# Mutations at the interface of an antibody Fv and bacterial Killer protein

Target, Killer protein: MIKSLKHKGLEEFFNSGSTRGIQAAHANKLRMQLAALDTATVIEDMNIPGYRLHPLKGDRKGLWSITVNGNWRVTFEFTDGNVYIVNYEDYH

Starting Fv: VH: QVQLVQSGAEVKKPGASVKVSCKASGYTSTGYEMHWVRQAPGQGLEWMGRIFPFLGSTKYAPRLQDRVTMTRDTSTSTVYMELSSLRSEDTAVYYCARWSTMIDDDDDVWGQGTTVTVSS VL: DVVMTQSPLSLPVTLGQPASISCKSSQSLLDSYGNIWLNWFQQRPGQSPRRLIYKGSNRASGVPDRFSGSGSGTDFTLKISRVEAEDVGVYYCMQDLQYPLTFGQGTRLEIK

A model of the two together, with the target as the first chain:
Amino acid sequence: MIKSLKHKGLEEFFNSGSTRGIQAAHANKLRMQLAALDTATVIEDMNIPGYRLHPLKGDRKGLWSITVNGNWRVTFEFTDGNVYIVNYEDYH
Amino acid sequence: QVQLVQSGAEVKKPGASVKVSCKASGYTSTGYEMHWVRQAPGQGLEWMGRIFPFLGSTKYAPRLQDRVTMTRDTSTSTVYMELSSLRSEDTAVYYCARWSTMIDDDDDVWGQGTTVTVSS
Amino acid sequence: DVVMTQSPLSLPVTLGQPASISCKSSQSLLDSYGNIWLNWFQQRPGQSPRRLIYKGSNRASGVPDRFSGSGSGTDFTLKISRVEAEDVGVYYCMQDLQYPLTFGQGTRLEIK
């Protein structure tokens, strides 16, 4: 279950379908990724071809990352079947 | 004002299927979760599952997951719940309810309920 | 599955007196961010249910302030400070920490 989102534009997209706060070209991929996050029961459920699921290191330890497109990532915490602090970020 | 209007009462035989509709009116939004909750006569509430119409994602109660299917038609702001292989214990009032994905406000709306009777 | 256990199952109350309903969960409903994923619903006779309380203690909009939710971890209480005739119905606790969402068996509140 998605319990919280950090990125306000992604939160608006999740709650209303508005692409105002995200790149419109990412809308289909983000919809599919949010659907997967919302239904996942174990982190391995997010090991979907093309997502390149991996844990983050250092100051971001405890977060996971999946690839949207190009340098763009969705990051999140996954704990006991729940998803927290979902973020949408340009990884440069 | 948002309202949820459900399809009418159904009488079914064991082994049949039923498909209940739930149409949203008022403010049009696909960003809310649509839950299905049933209540057998004189009994408590049972969560059946939910669909997130925007995402198209579904989650079902494990007891029902082999028999329940939830779908949506975003063009008509309608969700559907289909329960197959009906048994007498499936006799209940079936509610749809719109819940916020972030339950921090008063967005909950409930349909009027649909009575499904399964009798031989 | 998280089992939700309510007591009492039947609660006769005199008009104007307080009422208290207990709900116990089979596991903690507190998450790592401090949120309590416990809800209370009211179902009046012949009506659809409605949410009264979310996240343990927050009243939904339009819910009178005589209703309050409290508790922590696994033990939760719904209180009505002064029961009114319109409060007759069945009250359910429900957890939304994890799937499947689960309800308590209900507490029938009646005026005696």

Numbering is sequential along each chain. The prefixes H: and L: mark the binder's heavy and light chains, and unprefixed residues belong to the target.

CDR-H2 covers a largely helical surface that includes Phe13, Phe14, Arg31 and Leu34, and H:Arg50 forms a salt bridge with Asp38. CDR-H1 and CDR-H3 hydrogen-bond to Asn15. The light chain meets Met1 and Lys3 at the target's N-terminus, along with the strand residues Glu77, Asn82 and Tyr84.

All structures and outcomes are computational predictions, untested by experiment. Each trial is compared with the incumbent, the best design up to that point.

## 1. L:W37Y

L:W37Y in CDR-L1 leaves predicted affinity about the same, and the starting design remains the incumbent. Tyrosine rests against Lys3 just as tryptophan does, which suggests that the smaller aromatic side chain is enough to cover the lysine.

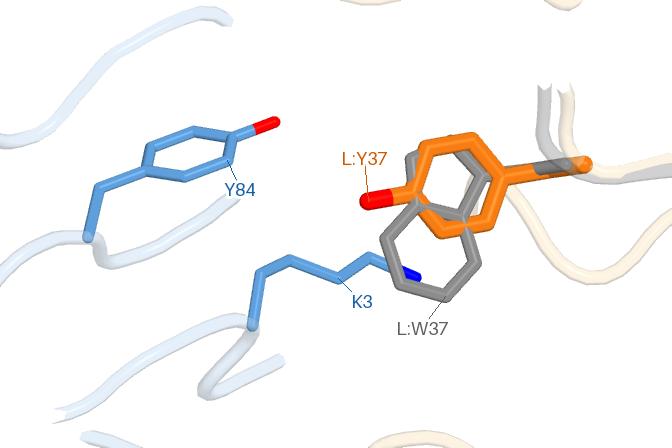
L:W37Y, with the old side chain in gray, the new one in orange, and target Lys3 and Tyr84 in blue. Here and below, any dashes link polar atoms that lie close in one sampled model; the text follows the consensus of the predictions, so the two can differ.

## 2. H:T101W

Computed binding holds steady with H:T101W in CDR-H3, which is not kept. Threonine's hydrogen bond to Asn15 gives way to tryptophan packing against Lys3, Leu5 and Phe14, while neighboring H:Met102 loses Lys3 and Ser4. The gains and losses may cancel.

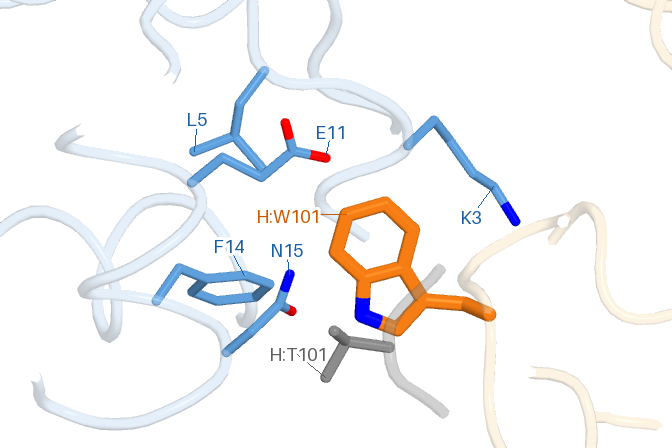
H:T101W among target Lys3, Leu5, Glu11, Phe14 and Asn15.

## 3. H:F54T

H:F54T in CDR-H2 scores about level with the incumbent and is set aside. Phenylalanine lies against Phe13, Gly17 and Arg31, whereas threonine only grazes Arg31, and H:Leu55 also loses Leu34. The contacts do not explain why so much lost packing is tolerated.

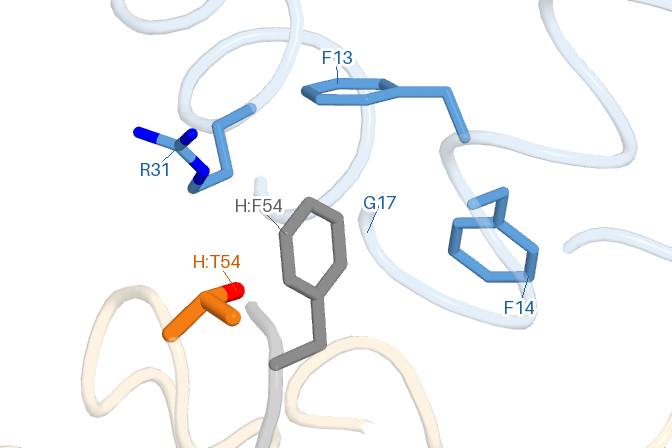
H:F54T with target Phe13, Phe14, Gly17 and Arg31.

## 4. L:D31R

Predicted affinity decreases sharply with L:D31R in CDR-L1, and the mutation is rejected. Aspartate sits against Tyr84, but the arginine variant cannot be placed reliably on the target. A long cation in place of a short anion might disturb the loop, although its actual contacts are unknown.

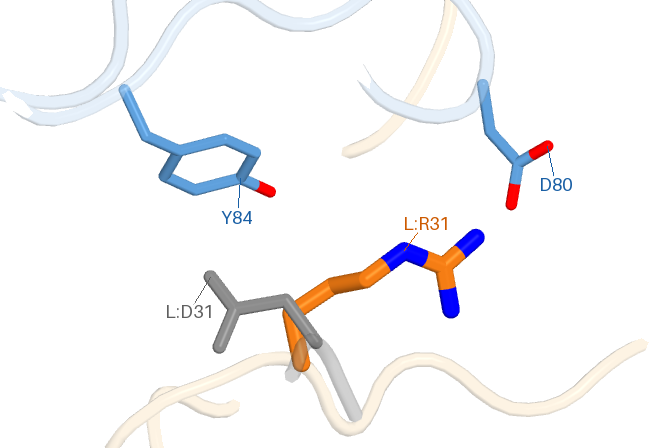
L:D31R overlaid on the earlier design's pose, with target Asp80 and Tyr84.

## 5. H:M102T

With H:M102T in CDR-H3, computed binding goes up, and this variant becomes the incumbent. Methionine contacts Lys3 and Ser4; threonine fits against Ile2, Lys3 and Leu5 and hydrogen-bonds to Asn15. Its methyl and hydroxyl groups plausibly suit this mix of nonpolar and polar partners. Elsewhere, H:Leu55 gains contact with Asp38 and H:Ser57 loses Ala35.

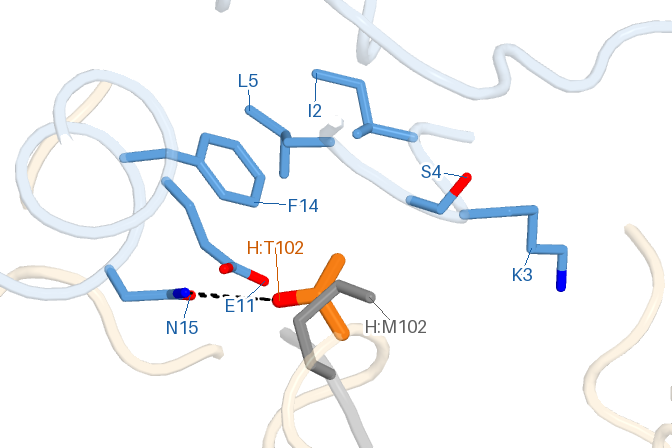
H:M102T with target residues including Ile2, Lys3, Ser4, Leu5 and Asn15.

## 6. H:G31V

H:G31V in CDR-H1 is inferior by the score and is dropped. The main-chain hydrogen bond between this position and Asn15 survives, but valine adds no contact, and H:Leu55 loses Asp38. A branched side chain may hinder a loop shape that glycine adopts easily.

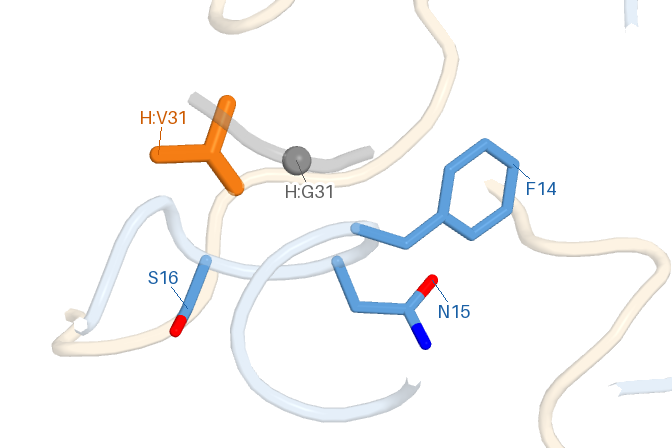
H:G31V beside target Phe14, Asn15 and Ser16.

## 7. L:Y33I

Computed binding goes down with L:Y33I in CDR-L1, so tyrosine stays. Tyrosine hydrogen-bonds to Glu77 and lies across Glu77, Tyr84 and Ile85, while isoleucine retains only Tyr84. The ring's reach and its hydroxyl probably both matter. A new hydrogen bond from L:Ser32 to Glu77 and contact between H:Thr101 and Met1 apparently fail to compensate.

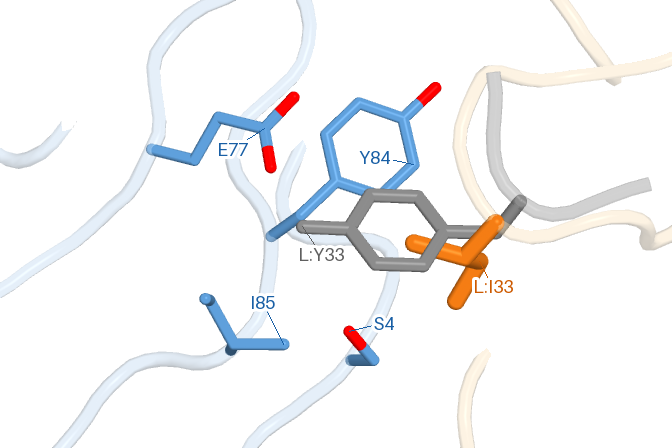
L:Y33I with target Ser4, Glu77, Tyr84 and Ile85.

## 8. L:S32P

Predicted affinity increases with L:S32P in CDR-L1, which joins H:M102T in the incumbent. Serine merely brushes Glu77, whereas the proline ring settles against Thr79 and Tyr84. Proline may both cover the strand surface and stiffen the loop. The improvement comes despite H:Leu55 losing its contact with Asp38.

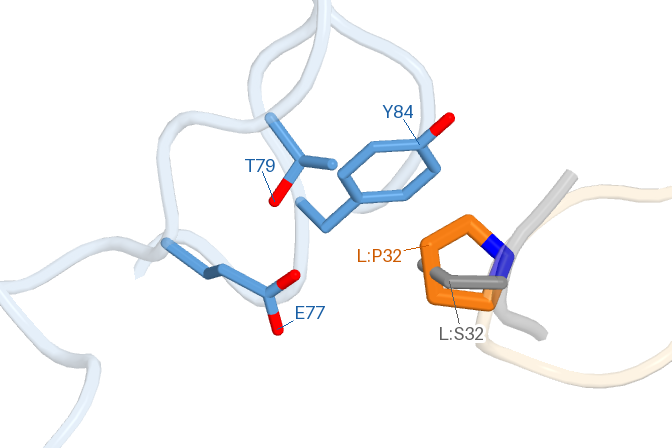
L:S32P next to target Glu77, Thr79 and Tyr84.

## 9. L:D31M

L:D31M in CDR-L1 is far inferior by the score and is discarded. The incumbent's aspartate contacts Tyr84, but methionine yields no dependable model of the complex. Because methionine is neutral, the positive charge introduced in trial 4 cannot alone account for this position's sensitivity.

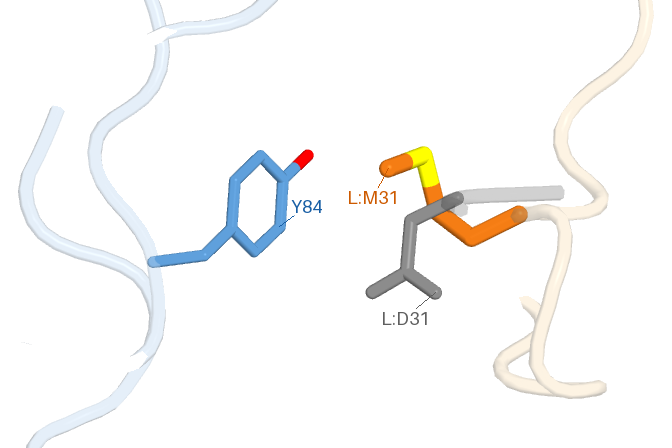
L:D31M superimposed on the earlier design's pose, with target Tyr84.

## 10. L:D31S

Computed binding goes down steeply with L:D31S, and the incumbent stands. The arrangement with aspartate against Tyr84 again gives way to an uncertain placement. Serine is small and polar, so bulk is not the common fault. Arginine, methionine and serine all lack the carboxylate, which may support the shape or electrostatics of CDR-L1; the Tyr84 contact alone does not explain such large losses.

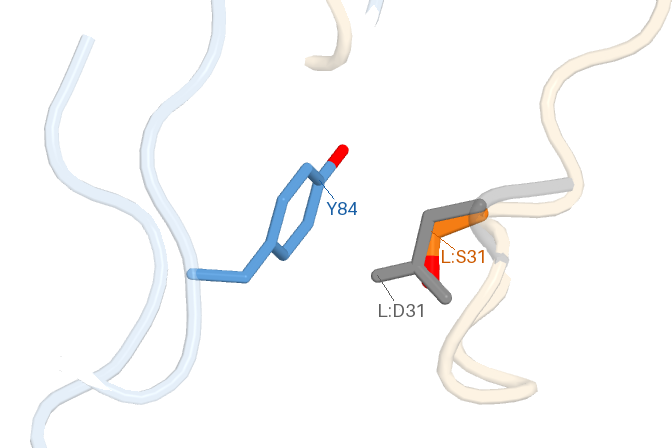
L:D31S laid over the earlier design's pose, with target Tyr84.

## 11. H:G31Q

H:G31Q in CDR-H1 decreases predicted affinity and is not retained. Glutamine touches Asn15 and Ser16, and H:Leu55 regains Asp38, but the main-chain hydrogen bond with Asn15 disappears. Since valine keeps that bond and also scores lower, a preference for glycine's small size or flexibility better fits both results.

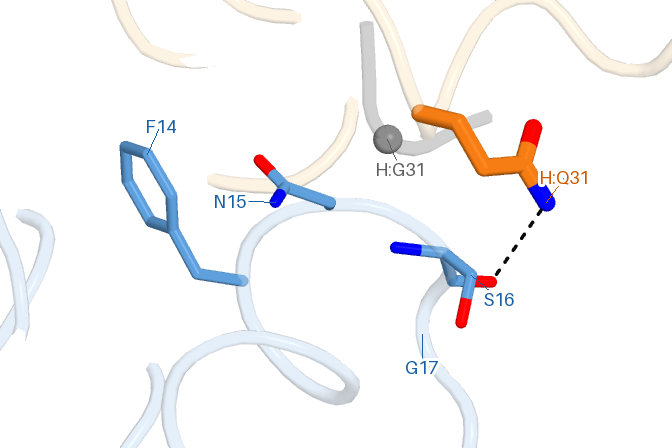
H:G31Q alongside target Phe14, Asn15, Ser16 and Gly17.

## 12. L:L97Q

L:L97Q in CDR-L3 makes little difference to computed binding, and leucine is kept. Both residues form backbone hydrogen bonds to Lys3 and Asn82. An interaction made through the main chain can plausibly survive this exchange of a nonpolar side chain for a polar one.

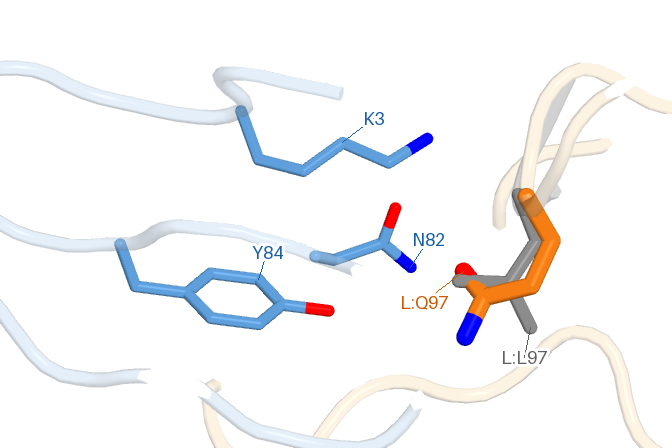
L:L97Q with target Lys3, Asn82 and Tyr84.

## 13. H:F52I

Predicted affinity is essentially unchanged by H:F52I in CDR-H2, which is not carried forward. Isoleucine preserves phenylalanine's contact with Phe14, suggesting that hydrophobic bulk serves here even without an aromatic ring.

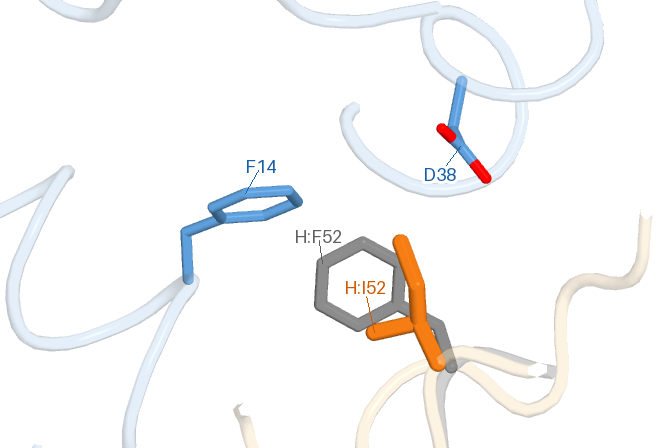
H:F52I near target Phe14 and Asp38.

## 14. L:Q98R

L:Q98R in CDR-L3 is superior by the score and enters the incumbent. Glutamine makes only marginal contact with Met1, while arginine forms a salt bridge with Asp80 in a target loop. This charge pairing is a likely source of the gain, though other contacts also shift. H:Phe52 gains Asp38, H:Lys59 gains Met1, and L:Leu97 loses its backbone hydrogen bond to Lys3.

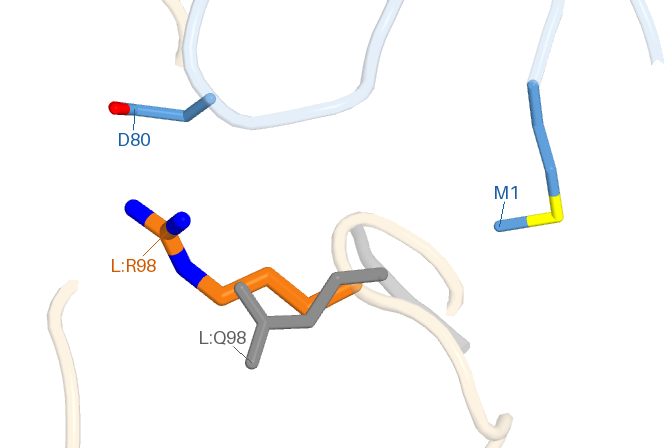
L:Q98R with target Met1 and Asp80.

## 15. H:L55D

With H:L55D in CDR-H2, computed binding goes down, and the incumbent is retained. Leucine nestles against Phe14, Arg31 and Leu34, but aspartate only skims Ala35. A short, charged side chain probably suits this largely nonpolar patch poorly, even with Arg31 nearby.

The surrounding interface changes too. H:Arg50 gains hydrogen bonds to Thr39 and the Asp38 backbone, while H:Glu33 approaches the like-charged Asp38. H:Ser57 loses its hydrogen bond to Asp38, H:Lys59 parts from Met1, and H:Thr101 from Lys3.

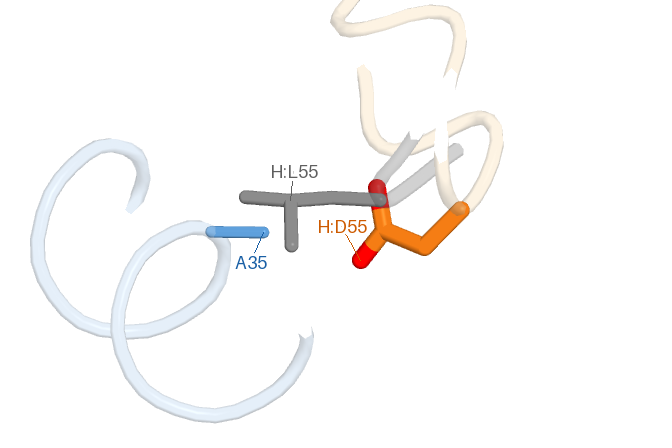
H:L55D near target Ala35, with the old binder laid onto the new pose.

## The final design and what the target favors

The best design overall carries H:M102T + L:S32P + L:Q98R. It is far superior to the starting Fv by the score, and its interface is predicted with confidence.

Final Fv: VH: QVQLVQSGAEVKKPGASVKVSCKASGYTSTGYEMHWVRQAPGQGLEWMGRIFPFLGSTKYAPRLQDRVTMTRDTSTSTVYMELSSLRSEDTAVYYCARWSTTIDDDDDVWGQGTTVTVSS VL: DVVMTQSPLSLPVTLGQPASISCKSSQSLLDPYGNIWLNWFQQRPGQSPRRLIYKGSNRASGVPDRFSGSGSGTDFTLKISRVEAEDVGVYYCMQDLRYPLTFGQGTRLEIK

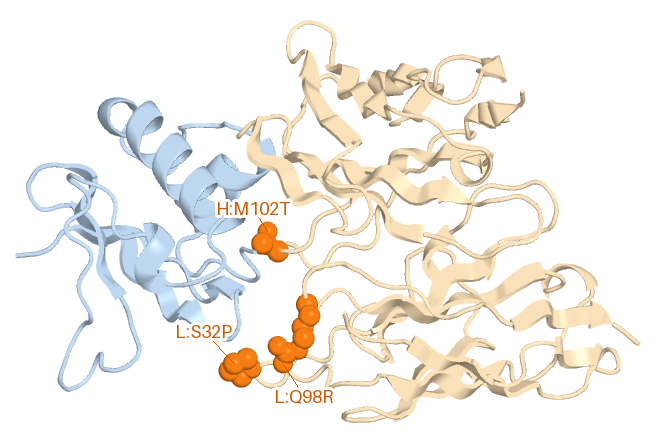
The whole final complex, with the target in pale blue, the binder in pale orange, and side chains that differ from the start as orange spheres.

Along the target's strands, the predictions favor aspartate at L:31, proline at L:32 and tyrosine at L:33, all against Tyr84, with the binder's tyrosine also hydrogen-bonding to Glu77. They favor arginine at L:98 to pair with Asp80, and a compact, partly polar threonine at H:102 to link the target's N-terminal segment with Asn15. On the helical surface, they prefer glycine at H:31 and hydrophobic leucine at H:55. The salt bridge from H:Arg50 to Asp38 is also present in the final design, though no trial tests it.

Positions L:37, L:97, H:52, H:54 and H:101 each tolerate the one substitute tried, without benefit. The predictions argue against enlarging H:Gly31, putting an acidic side chain at H:55, trading L:Tyr33 for a smaller aliphatic residue and, most strongly, replacing L:Asp31.